# Editing a nanobody against a Variovorax monooxygenase

A phenylalanine on a β-strand, with acidic residues nearby, marks this site on the antibiotic biosynthesis monooxygenase of an unclassified Variovorax. All structures and outcomes here come from computation, not from measurement.

Target sequence: MTKRNTEKILRTYGFWILSSLRDECREFLEATTLKELIGSPGNLRSVALFRDQEDGTVEVVIMALWDSMDSVKAFLGKQDLRKPRIDPTIDAKLFDREPYVRQYSLSDPDALALIPPSWR

Starting nanobody: QVQLQESGGGLVQPGGSLRLSCAASGRGSGGYRSSWFRQAPGKEREFVAVANWDRGITFYADSVQGRFTVSRDDAKNTVYLQMNSLKPEDTAVYYCAIRVYDDFGYYIRYWGQGTQVTVSS

Numbering runs sequentially along each chain rather than by an antibody scheme. The phenylalanine is target F95, which initially meets binder R33 in CDR1 and V50, N52 and I57 in CDR2. Binder arginines pair with target E54, D55, D91 and D96, while CDR3 reaches target W16, E98, P99 and R102. Each round is compared with the parent sequence, the best design up to that point.

## Round 1: N52F

N52F in CDR2 gives a far poorer predicted binder. The asparagine rests against target F95 and hydrogen-bonds to its backbone. Phenylalanine cannot make that bond and may be too bulky, though the variant cannot be placed reliably enough to tell. The edit is dropped.

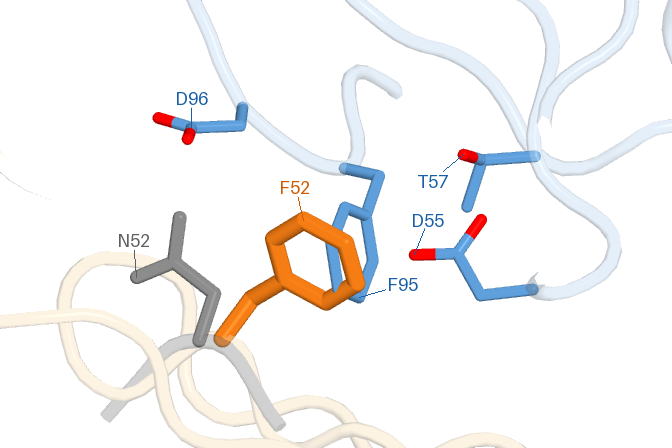
N52F laid onto the parent's pose near target D55, T57, F95 and D96, with the old side chain gray, the new one orange and target residues blue. Each close-up shows one of several predicted models, with close polar atoms joined by dashes; the text counts only contacts that most of the models share.

## Round 2: Y106N

With Y106N in CDR3, the modelled interface is about as good as before. Both side chains only graze target R102, suggesting that the ring contributes little here. The parent sequence stays.

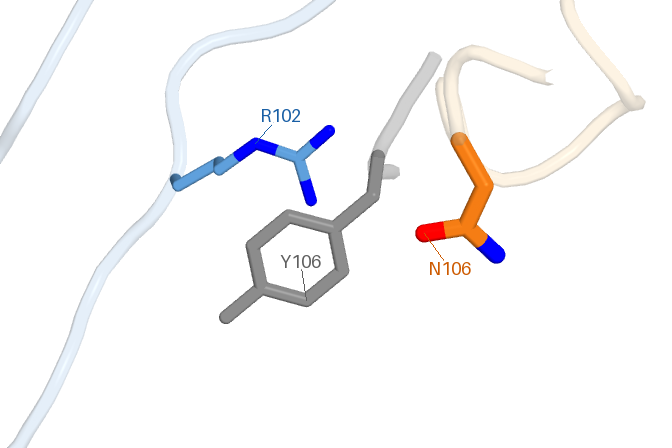
Y106N beside target R102, with the old binder laid onto the new pose.

## Round 3: R33G and Y106R

Together, R33G and Y106R are predicted to destabilize the complex. Binder R33 forms salt bridges with target D55 and D96 and leans on F95, none of which glycine can reproduce. That loss is a plausible cause, but the variant's pose is uncertain and an effect of arginine at 106 cannot be excluded. Neither edit is kept.

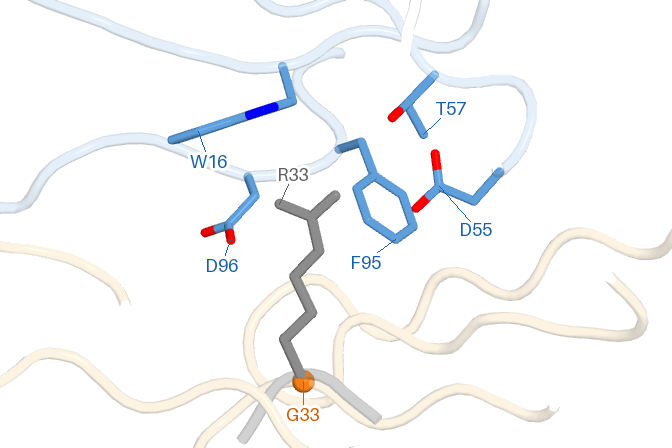
R33G laid onto the parent's pose, with target W16, D55, T57, F95 and D96.

## Round 4: Y107F

Y107F in CDR3 leaves predicted binding essentially unchanged. Either ring lies against target W16, so the hydroxyl seems dispensable. Elsewhere, binder R33 loses its salt bridge to target D55 and its contact with F95, while binder F37 and R109 pick up D55. The parent sequence is retained.

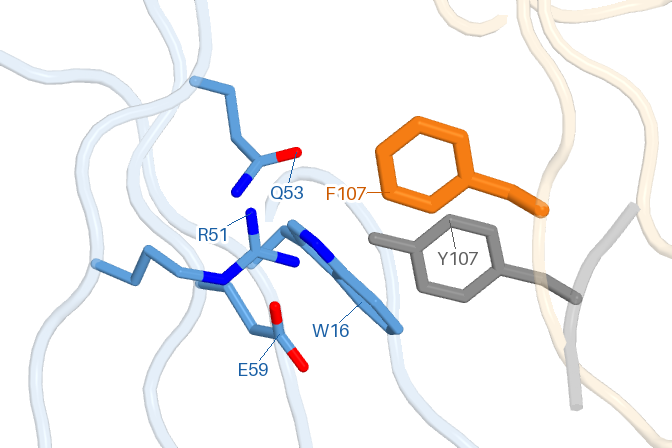
Y107F with target W16, R51, Q53 and E59.

## Round 5: Y101F and D103E

The CDR3 pair Y101F and D103E makes a better predicted binder. Tyrosine at 101 touches target E98 and P99, and the more hydrophobic phenylalanine also reaches W16 and R97. Neither acid at 103 holds a lasting contact.

Target D55 gains salt bridges from binder R99 and R109 and a contact from F37. Meanwhile, binder R33 gives up its bridge to D55 and its packing with F95, and binder N52 loses a hydrogen bond to target D96. The ring's wider contact may explain the gain, but neither edit is tested alone. Both enter the parent sequence.

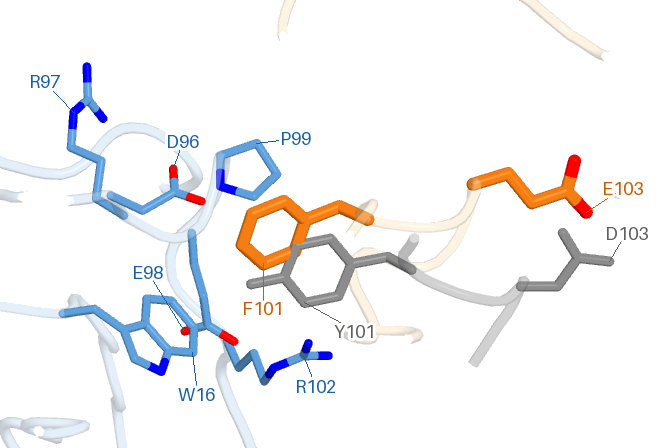
Y101F and D103E with target W16, D96, R97, E98, P99 and R102.

## Round 6: R99Y and R109L

When R99Y and R109L are combined in CDR3, the modelled interface deteriorates. In the parent, R99 pairs with target D55, and R109 with E54 and D55. The variant has no dependable pose, but removing positive charge opposite this acidic loop is a likely cost. The edits' shares cannot be separated, and both are discarded.

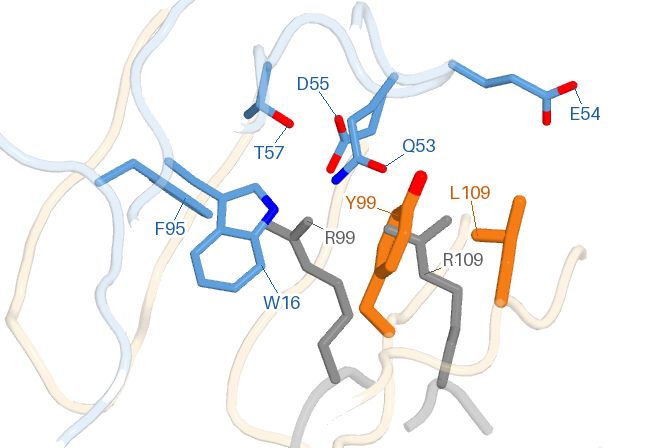
R99Y and R109L with target W16, Q53, E54, D55, T57 and F95.

## Round 7: R55V

The CDR2 variant R55V is expected to be a weaker binder. Binder R55 forms a salt bridge with target D91, hydrogen-bonds to the backbone of D91 and L94, and lies along L94. Valine's placement is unresolved, but its side chain can make none of the polar bonds. These apparently outweigh any repulsion from nearby target R97. The arginine stays.

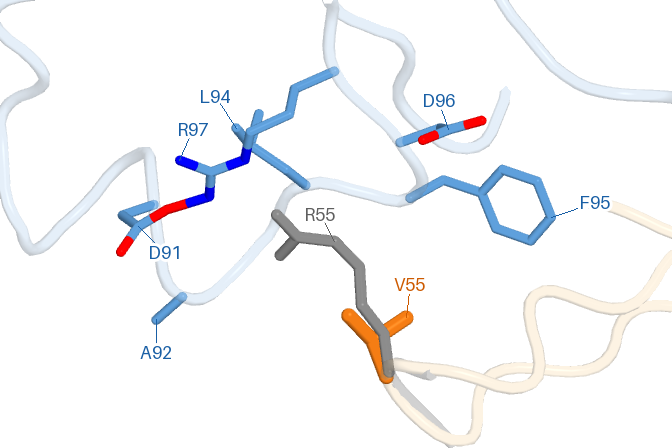
R55V with target D91, A92, L94, F95, D96 and R97.

## Round 8: N52D and R55L

Pairing N52D with R55L is predicted to destabilize the complex severely. The original side chains donate hydrogen bonds to the target backbone at F95, D91 and L94, which neither replacement can do. Aspartate also brings negative charge toward an acidic surface. With no trustworthy pose, these remain inferences about the pair, which is set aside.

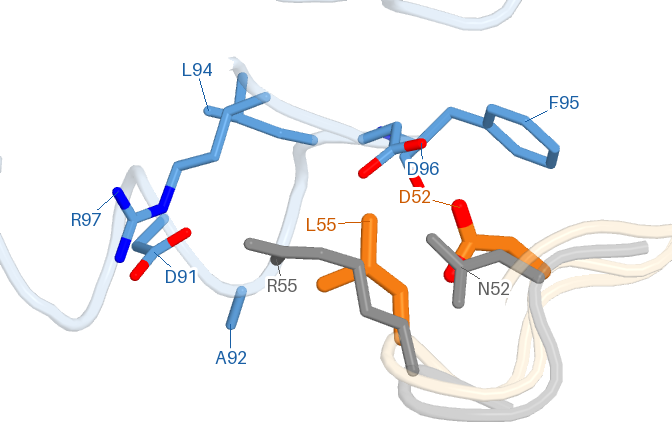
R55L and N52D laid onto the parent's pose, with target D91, A92, L94, F95, D96 and R97.

## Round 9: Y107P

With Y107P, the modelled interface improves. The tyrosine contacts target W16 and, in this parent, hydrogen-bonds to D96, whereas proline merely brushes E98 and R102. Binder R33 now packs with target W16 and F95 instead of D96, and takes over the D55 salt bridge from binder R99. The benefit may therefore be indirect, with proline shaping CDR3 or leaving room for R33. Y107P joins the parent sequence.

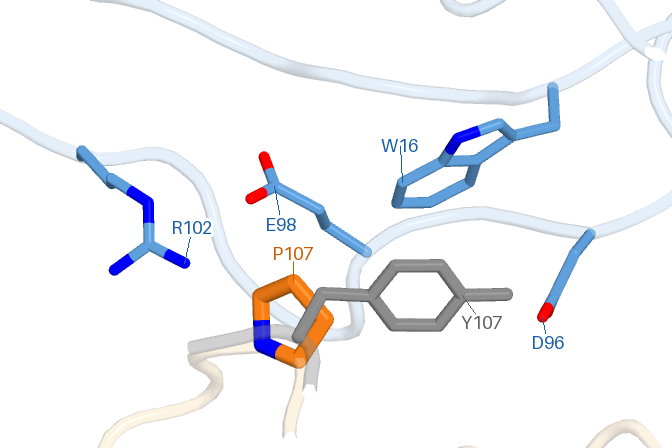
Y107P with target W16, D96, E98 and R102.

## Round 10: F104R

F104R in CDR3 is neither a better nor a poorer predicted binder. Both residues only skim target Y100 and R102, which probably explains why such different chemistry is tolerated. The edit is not carried forward.

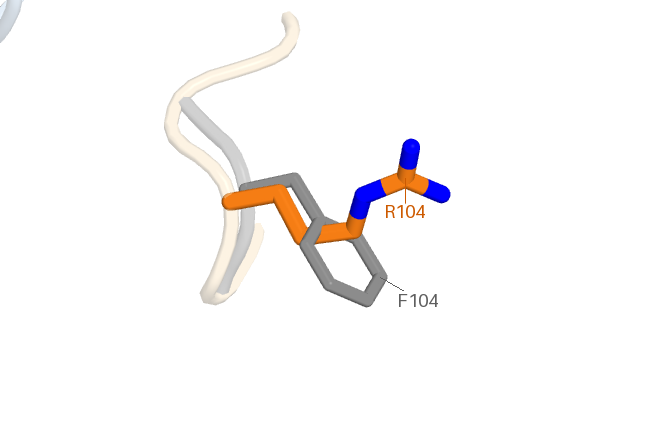
F104R, with no target residue near enough to be drawn.

## Round 11: P107Q

P107Q yields a poorer predicted binder. Glutamine exchanges proline's glancing contacts with target E98 and R102 for packing against W16. Elsewhere, binder F59 leaves target G56, binder F101 leaves target R97, and binder R99 loses a salt bridge to target D96. Tyrosine, phenylalanine and glutamine at 107 all reach W16, so proline's advantage seems to lie in how the surrounding interface settles. Proline is retained.

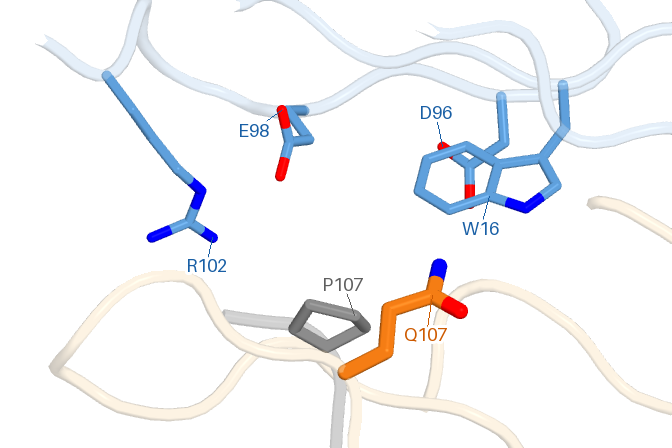
P107Q with target W16, D96, E98 and R102.

## Round 12: N52H

Carrying N52H, the nanobody is expected to be a weaker binder. Histidine still touches target F95 and adds packing and a hydrogen bond with D96, but the bond to the F95 backbone disappears. As with N52F, this suggests that a compact donor aimed at the backbone fits best. The parent sequence keeps N52.

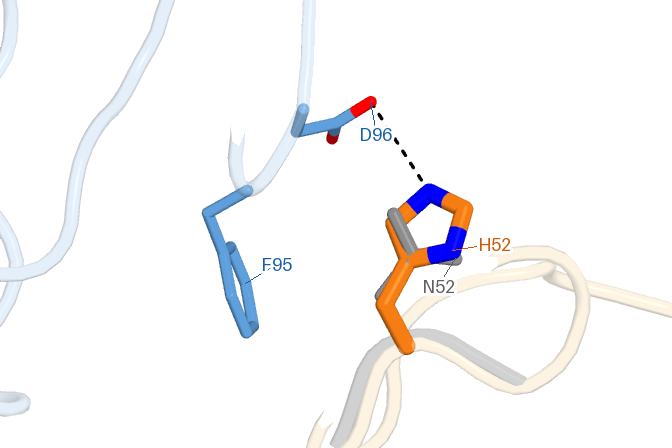
N52H with target F95 and D96.

## Round 13: G105L

G105L in CDR3 is predicted to destabilize the complex. Leucine preserves glycine's backbone hydrogen bond to target R102 and adds contact with P99 and Y100. However, binder R33 shifts onto target D96, losing its packing with W16 and F95 and its bridge to D55. The added bulk may disturb the wider fit, and glycine remains.

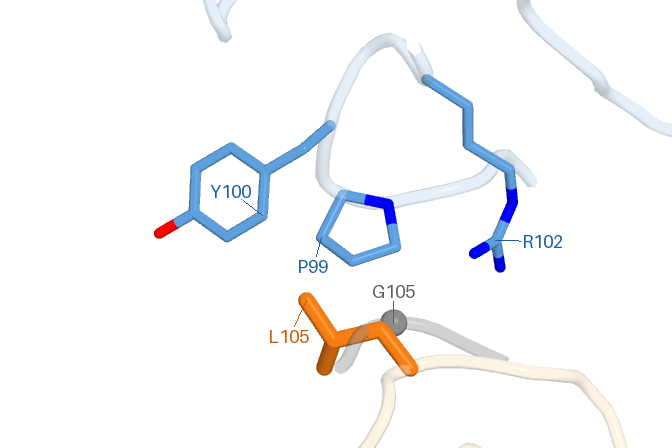
G105L with target P99, Y100 and R102.

## Round 14: R55F

After R55F, the modelled interface deteriorates sharply. The ring sits against target L94, F95 and D96 but lacks arginine's salt bridge to D91 and its backbone hydrogen bonds. Binder N52 gains a bond to target D96, while binder R33 and V50 lose their packing with target W16 and D55, respectively. As with valine, a nonpolar side chain appears unable to replace the polar anchor. The edit is dropped.

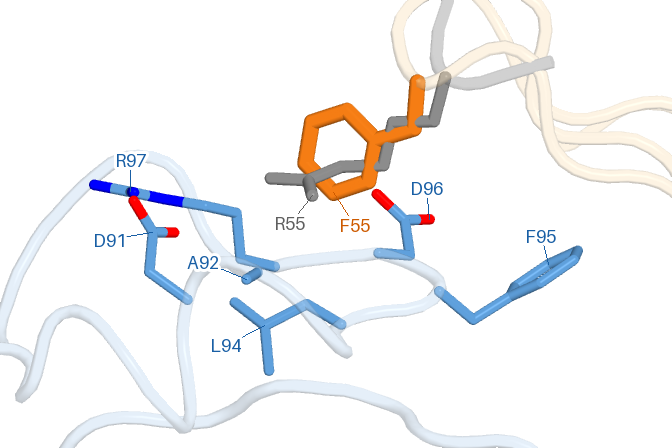
R55F with target D91, A92, L94, F95, D96 and R97.

## Round 15: G28I

G28I in CDR1 is predicted to stabilize the complex. Neither glycine nor isoleucine consistently touches the target, so the contacts do not explain the result. The edit is kept.

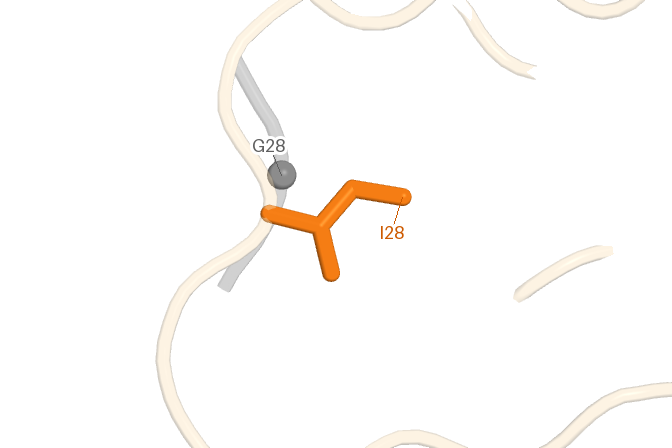
G28I, with no target residue close enough to appear.

## The resulting design

The best design overall carries G28I, Y101F, D103E and Y107P. It is a far better predicted binder than the starting nanobody, although its interface is modelled with only moderate confidence.

Final sequence: QVQLQESGGGLVQPGGSLRLSCAASGRISGGYRSSWFRQAPGKEREFVAVANWDRGITFYADSVQGRFTVSRDDAKNTVYLQMNSLKPEDTAVYYCAIRVFDEFGYPIRYWGQGTQVTVSS

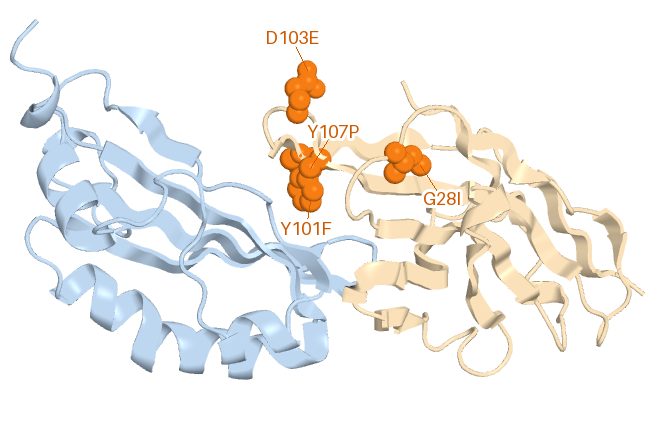
The whole final complex, with the target pale blue, the binder pale orange and side chains that differ from the start as orange spheres.

## What this target wants from a binder

The predictions favor arginines facing the target's acids: binder R33 at D55 and D96, R55 at D91, R99 at D96 and R109 at E54. Evidence is clearest for R55, since the others are replaced only in paired edits. Hydrogen bonds to the target backbone are also favored, from the long R55 and the compact N52.

Nonpolar contact surrounds these anchors. Binder V50 and I57 cover target F95, and binder F37, F47 and F59 line the region around target E54 to G56, though none is tested by an edit. In CDR3, the predictions favor phenylalanine at 101 against target W16 and R97 to P99 (introduced together with E103), glycine at 105 and proline at 107. Binder positions 104 and 106 appear tolerant, and isoleucine at 28 helps for reasons unknown.

The changes to avoid are stripping positive charge from the interface, putting a ring at 52 or a hydrophobic residue at 55, and adding bulk at 105. Extra local packing can come with weaker predicted binding when established contacts are lost.